Redesigning a minibinder against a CarD family regulator

The starting design is a 72-residue minibinder that lays its first strand along a strand of its target, a CarD family transcriptional regulator from a Lachnospiraceae bacterium. All structures and binding outcomes here are computed predictions, not measurements.

Target: MTNRIEVNEAVMHIPEGVCKVTGIIERDLSSLGTRQYYILVPVYNTGTKIYIPTDNGPAKMRELLTRDEVLELIDSIPECESVWIENDKERMAAFSSIVSRCDHHEMLCLIRTLRDKHAEKLRTGKKFHSADERIFKEAERILFGEFGYVLNLKPSEVGPFIAERIKDRDPELQMTS

Starting binder: MEDLFELAYRVLKKRFPKYSEEEILKILKDNLDSIVIKDNILTIRIKDGDYDIIIRLDLKTKNIEIVTAKLE

A model of the two together, with the target as the first chain:
């Protein structure tokens, strides 16, 4: 990510997801000098506004993937290794850290891990922990939001698109169809 | 209430009433991580060493919640 982001660019923001930069404002803080802020609006929640200092913004934002990069990442899902941790406290800390870093591969493996664990719980008549479900939904919201934006798909279309693309190489999807 | 910076200033002044105006502005200059408005909740995230200080104002009820979270 460059140190300079232009108005109308789309960026990934942690944790709000894909945002548009709608403006840059400057505040005169008198003897403290001036400071500039990006104004971000999430593309899927236009009622939200985010002010971020321009000198701190690169640490909280990253560039979107290209279309080819998204497709490559989707194609790699069958090769993801599980990141499941049996200890609840350790697991929640690790999963929260993965979401906070918002690394594409880590997020993808987290999503696959939780998808598989959810399916396992359903097959055994057990409930999926609410904390795991919250992280699963949050990770999907962030990563699949980016995928949908880049692929020009509605959010509701991203999951089916991924499933269709990888179904022959994904044991879990083969079991459910 | 279109300027989130002004709103954040007022919330910080209310939270730290013994701080001067310049001290509040210094927090906004040096320690502000983000100001977010979402679902009528204003969230101000401030970095304080190894901790985040998160101040939430519910714009409908005017309730203020303050949370300190360790940065990991």
């Amino acid at each position: 990510m460059t140190n300079r982001i232009e108005v109308n660019e789309a960026v990934m923001h942690i944790p709000e997801g894909v945002c548009k930069v709608t403006g840059i404002i400057e505040r005169d803080l008198s003897s403290l000098g001036t400071r500039q802020y990006y104004i971000l609006v999430p593309v899927y929640n236009t009622g939200t506004k985010i002010y971020i200092p321009t000198d701190n913004g690169p640490a909280k934002m990253r560039e979107l993937l290209t279309r080819d990069e998204v497709l490559e990442l989707i194609d790699s899902i069958p090769e993801c290794e599980s990141v499941w941790i049996e200890n609840d406290k350790e697991r929640m800390a690790a999963f929260s850290s993965i979401v906070s870093r918002c690394d594409h591969h880590e997020m993808l493996c987290l999503i696959r891990t939780l998808r598989d664990k959810h399916a396992e719980k359903l097959r055994t008549g057990k409930k999926f922990h609410s904390a795991d479900e919250r992280i699963f939904k949050e990770a999907e919201r962030i990563l699949f939001g980016e995928f949908g934006y880049v692929l020009n798909l509605k959010p509701s279309e991203v999951g089916p698109f991924i499933a269709e693309r990888i179904k022959d190489r994904d044991p879990e999807l083969q079991m459910t169809s | 209430m279109e300027d989130l910076f002004e709103l954040a200033y007022r919330v910080l002044k209310k939270r730290f009433p013994k701080y001067s105006e310049e001290e509040i502005l210094k927090i906004l200059k040096d320690n502000l991580d983000s100001i977010v408005i979402k679902d009528n909740i204003l969230t101000i995230r401030i970095k304080d060493g190894d901790y985040d200080i998160i101040i939430r104002l519910d714009l409908k009820t005017k309730n203020i919640e303050i949370v300190t979270a360790k940065l990991e």

Binder I35 and I37 form backbone hydrogen bonds with target Y51 and K49. Alongside this pairing, the binder's first two helices cover a largely nonpolar patch that includes target L29, L32 and Y37. Salt bridges reach target E16, R27 and K60.

The first step is I35->V, at a strand residue whose backbone bonds to target Y51. Predicted affinity turns out lower, and the variant cannot be placed reliably. Valine could make the same backbone bond, so that contact does not explain the loss; the larger isoleucine may help seat the strand.

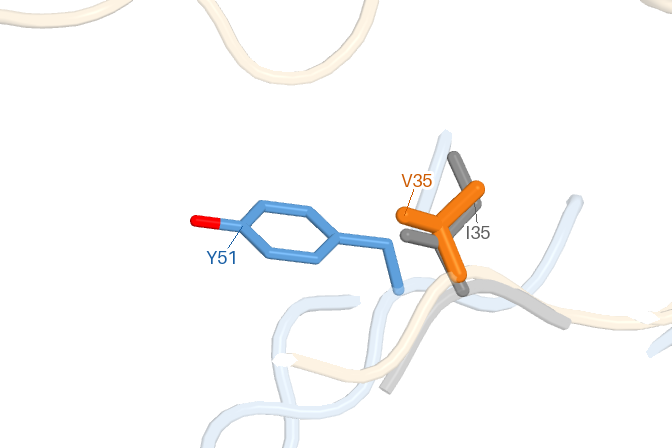
I35->V near target Y51, with the old side chain gray, the new one orange and target residues blue. The close-ups each come from a single predicted structure, whose polar contacts are dashed; some don't hold up in repeat predictions, and the text doesn't count them.

The next step combines D33->Y and V36->M in the same strand. D33 forms a salt bridge with target K60, and V36 rests against target I50. The prediction is a large gain in affinity, making this the best design so far. Y33 only grazes the target, while M36 reaches target E16 and T48 as well as I50, and binder L32 meets target P53. Methionine's long, flexible chain plausibly covers more surface, although neither substitution is tested alone.

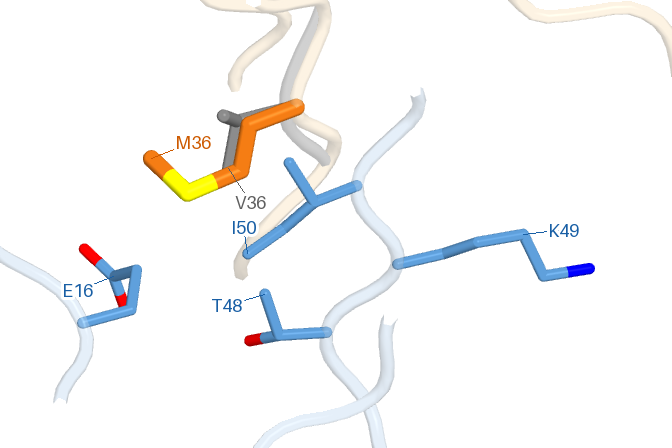
V36->M with target E16, T48, K49 and I50.

K26->I alters a second-helix residue that skims target L32, and M36->H replaces the methionine lying across target E16, T48 and I50. Taken together, they are expected to bind much less tightly than the best design so far. No reliable placement emerges. A rigid, polar ring may fit poorly where methionine lay, but K26->I could contribute.

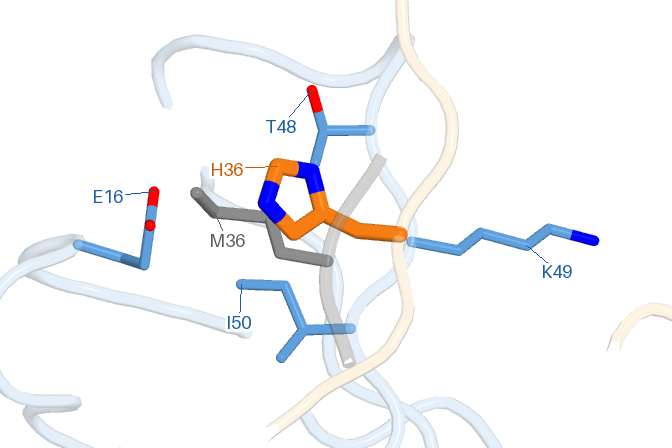
M36->H with target E16, T48, K49 and I50.

I66->K changes a fourth-strand residue with no lasting target contact. Binding is predicted to stay about the same. Lysine also stays clear of the target, which probably explains the indifference, and I66 is kept.

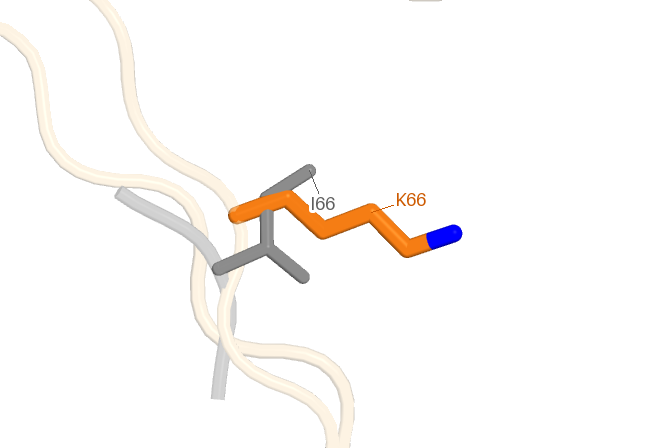
I66->K, with no target residue close enough to draw.

I35->D revisits the residue paired with target Y51, while E72->D shortens the binder's last side chain, away from the interface. Modelled recognition of the target is far poorer, with no dependable bound arrangement. Position 35 is the likelier cause, since aspartate is charged and a poor strand former.

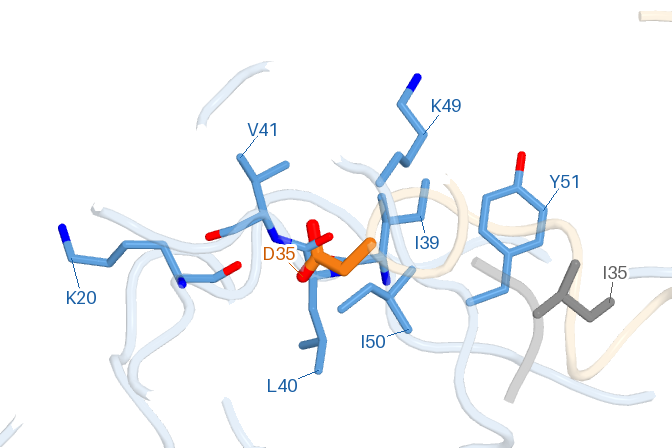
I35->D laid onto the earlier design's pose, with target K20, I39, L40, V41, K49, I50 and Y51.

F5->Y and L25->I modify the helices. F5 nestles against target R27, L29 and Y37, and L25 against target L29. In silico, affinity declines sharply. The binder shifts: Y5 hydrogen bonds to target Y37, I25 leaves target L29, and binder D3 and L4 lose their contacts. The added hydroxyl or the altered branching may disturb the fit, and new contacts elsewhere apparently do not compensate.

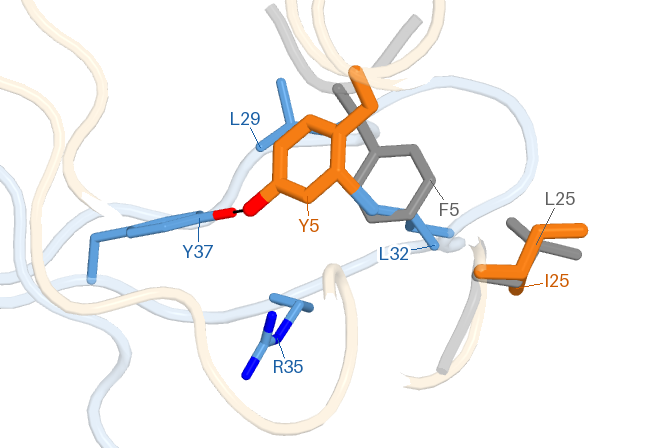
F5->Y and L25->I with target L29, L32, R35 and Y37, the old binder laid onto the new pose.

The following step pairs D3->W with L28->W. D3, in the opening loop, has a salt bridge to target R27; L28, in the second helix, has a backbone hydrogen bond to target Y37. Predicted affinity turns out essentially unchanged, and neither is kept. W3 finds no steady partner, W28 meets target S30, and the binder shifts. Its helices gain contacts with target L29 and L32, perhaps offsetting those lost with R27, K49 and Y51.

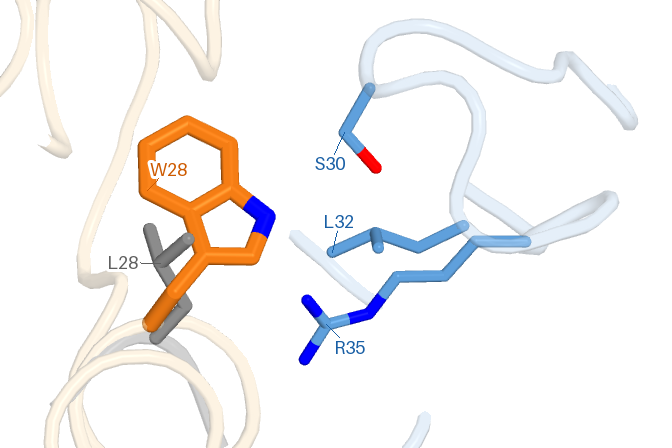
L28->W with target S30, L32 and R35, the old binder laid onto the new pose.

L4->R and K29->T come next. L4, in the first helix, touches target K49 and Y51. K29, in the second, lies along target L29, L32 and R35, with a backbone hydrogen bond to R35. The computed result is a probable loss of affinity. R4 hydrogen bonds to target Y51 but leaves K49, while T29 gives up target L32 and the backbone bond. Threonine may be too short, or arginine unwelcome near target K49.

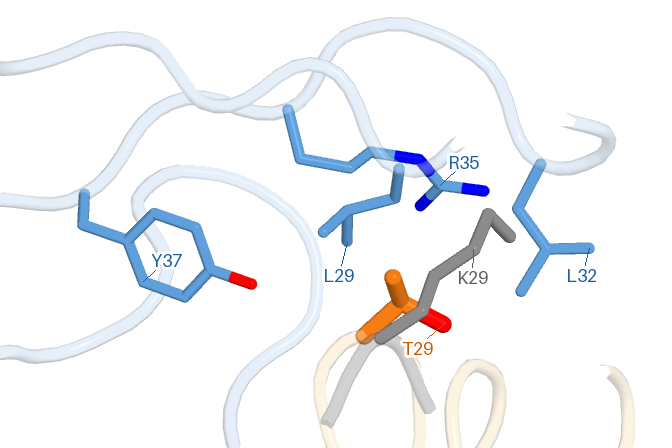
K29->T with target L29, L32, R35 and Y37.

L25->H replaces the leucine that leans on target L29. Taken alone, it is expected to bind less tightly than the best design so far. Histidine still touches target L29, suggesting that the contact's quality matters: a polar ring is a poorer partner for leucine.

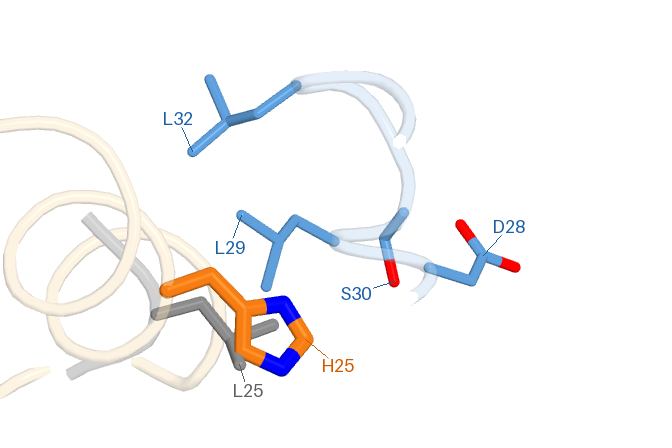
L25->H with target D28, L29, S30 and L32.

K38->S shortens a first-strand residue that touches target T48 and forms a salt bridge with target E16. The prediction leaves binding roughly unchanged, and K38 stays. Serine loses the bridge but hydrogen bonds to target T48, possibly an even trade.

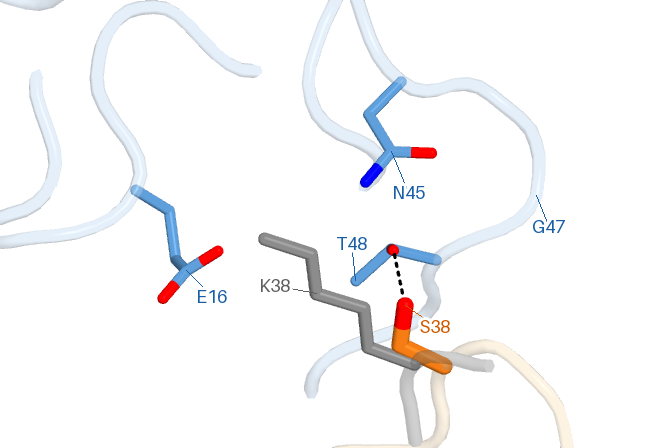
K38->S with target E16, N45, G47 and T48.

L4->P is then combined with Y33->I. L4 contacts target K49 and Y51, while Y33 brushes target Y51, I52, P53 and K60. Modelled recognition is better, and this becomes the best design so far. P4 retains target Y51, and I33 touches the target only lightly. Binder I35 now also rests against target Y51, and binder F5 trades target L29 for I25. Proline is often comfortable at the start of a helix and isoleucine favors strands, so either could improve the seating.

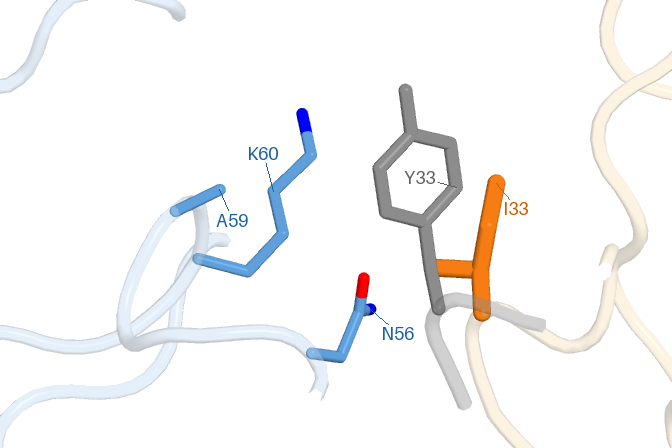
Y33->I with target N56, A59 and K60.

E22->Q removes a charge in the second helix, where E22 now just grazes target S31 and L32. In silico, affinity is on par with the best design so far, so E22 remains. Glutamine hydrogen bonds to target S31, but a bond at the rim probably gains little over bonding to water.

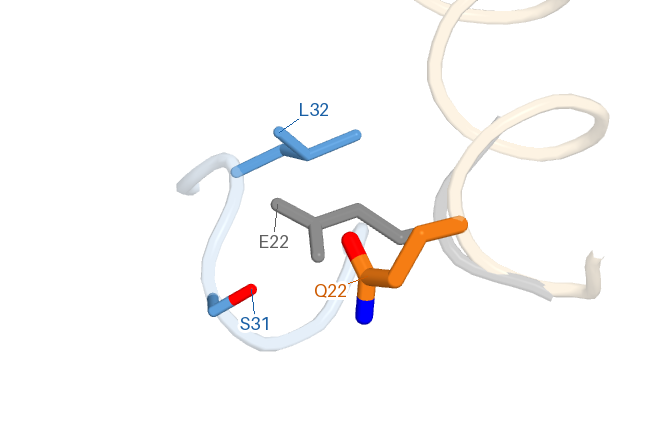
E22->Q with target S31 and L32.

L25->K and M36->S replace the side chains covering target L29 and target E16, T48 and I50, respectively. Predicted affinity turns out much lower. K25 leaves target L29, S36 retains only target I50, and binder K38 loses its salt bridge. Both substitutions remove nonpolar contact, and both may share the blame.

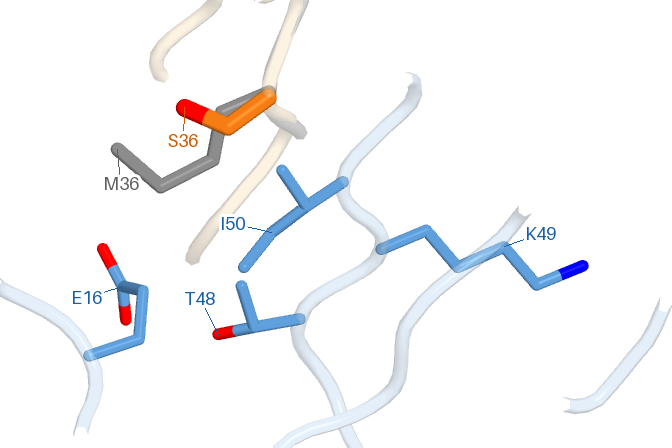
M36->S with target E16, T48, K49 and I50.

E22->Q, beside target S31 and L32, returns together with I35->T, where isoleucine both bonds to and rests against target Y51. The prediction points to a large loss of affinity. Q22 merely brushes the target, and T35 keeps the backbone bond but loses the packing. Because E22->Q alone makes little difference, threonine is the likely cause. Like valine and aspartate, it offers less nonpolar bulk than isoleucine.

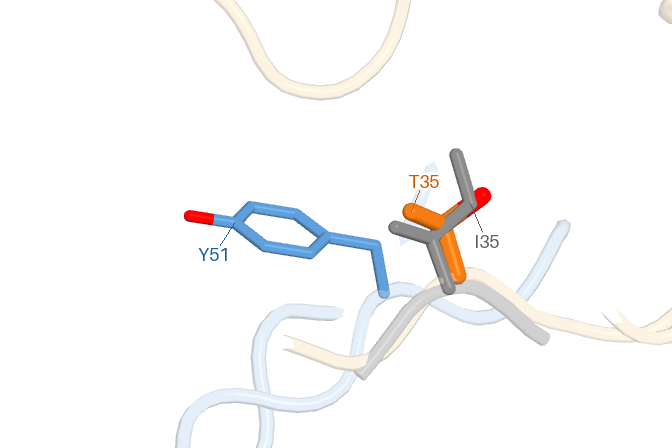
I35->T with target Y51.

P4->L restores leucine beside target Y51, and K29->E reverses the charge of the residue lying across target L29 and L32. This variant is expected to bind far less tightly than the best design so far. L4 still touches target Y51, but binder I35 loses its packing there. E29 keeps only the backbone bond to target R35. As with threonine, a shorter side chain may cover the leucines poorly, though neither variant isolates position 29.

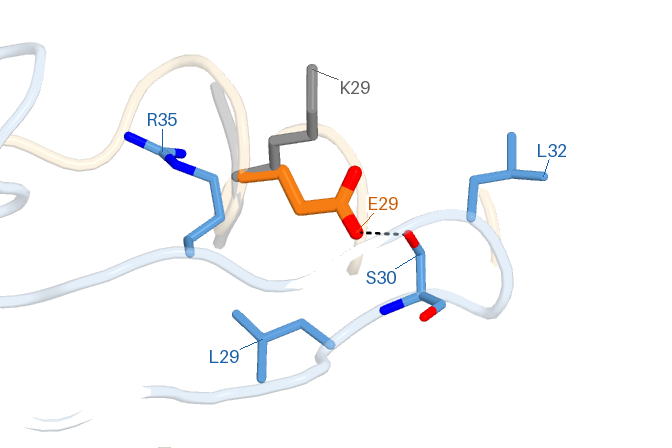
K29->E with target L29, S30, L32 and R35.

S34->E lengthens a first-strand residue that only skims target I50, Y51 and I52. Binding is predicted to strengthen, and the substitution is kept. Glutamate hydrogen bonds to target H13, lies against I50 and forms a salt bridge with K60. It seems to have both the reach and the charge for partners that serine leaves unused.

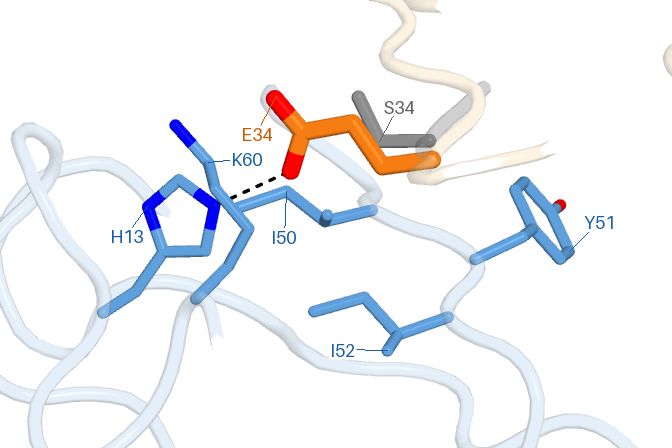
S34->E with target H13, I50, Y51, I52 and K60.

The best design overall carries L4->P, D33->I (by way of tyrosine), S34->E and V36->M. Its interface is modelled with confidence, and its predicted binding is far better than that of the starting design.

Final binder: MEDPFELAYRVLKKRFPKYSEEEILKILKDNLIEIMIKDNILTIRIKDGDYDIIIRLDLKTKNIEIVTAKLE

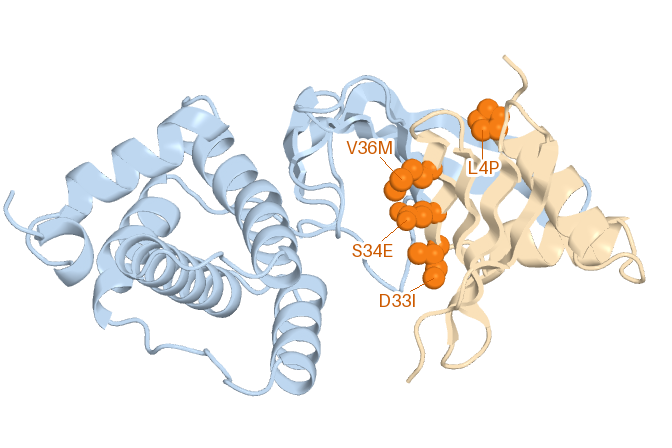
The final complex, with the target pale blue, the binder pale orange and side chains that differ from the start as orange spheres.

The predictions favor a binder strand paired with target K49 and Y51 through binder positions 35 and 37. They favor isoleucine at 35, a long nonpolar side chain such as methionine at 36 over target T48 and I50, and glutamate at 34 toward target H13 and K60. On the helices, they favor keeping F5 against target Y37, L25 against target L29, and the long chain of K29 across target L29 and L32. Proline at 4 and isoleucine at 33 are supported only as a pair.

Binder positions 22, 38 and 66 tolerate the substitutions tried, and a new hydrogen bond at the rim does not by itself improve predicted binding. The changes to avoid are smaller or polar residues at 35 and polar ones at 25 and, on the evidence of paired substitutions, polar residues at 36 and shorter ones at 29.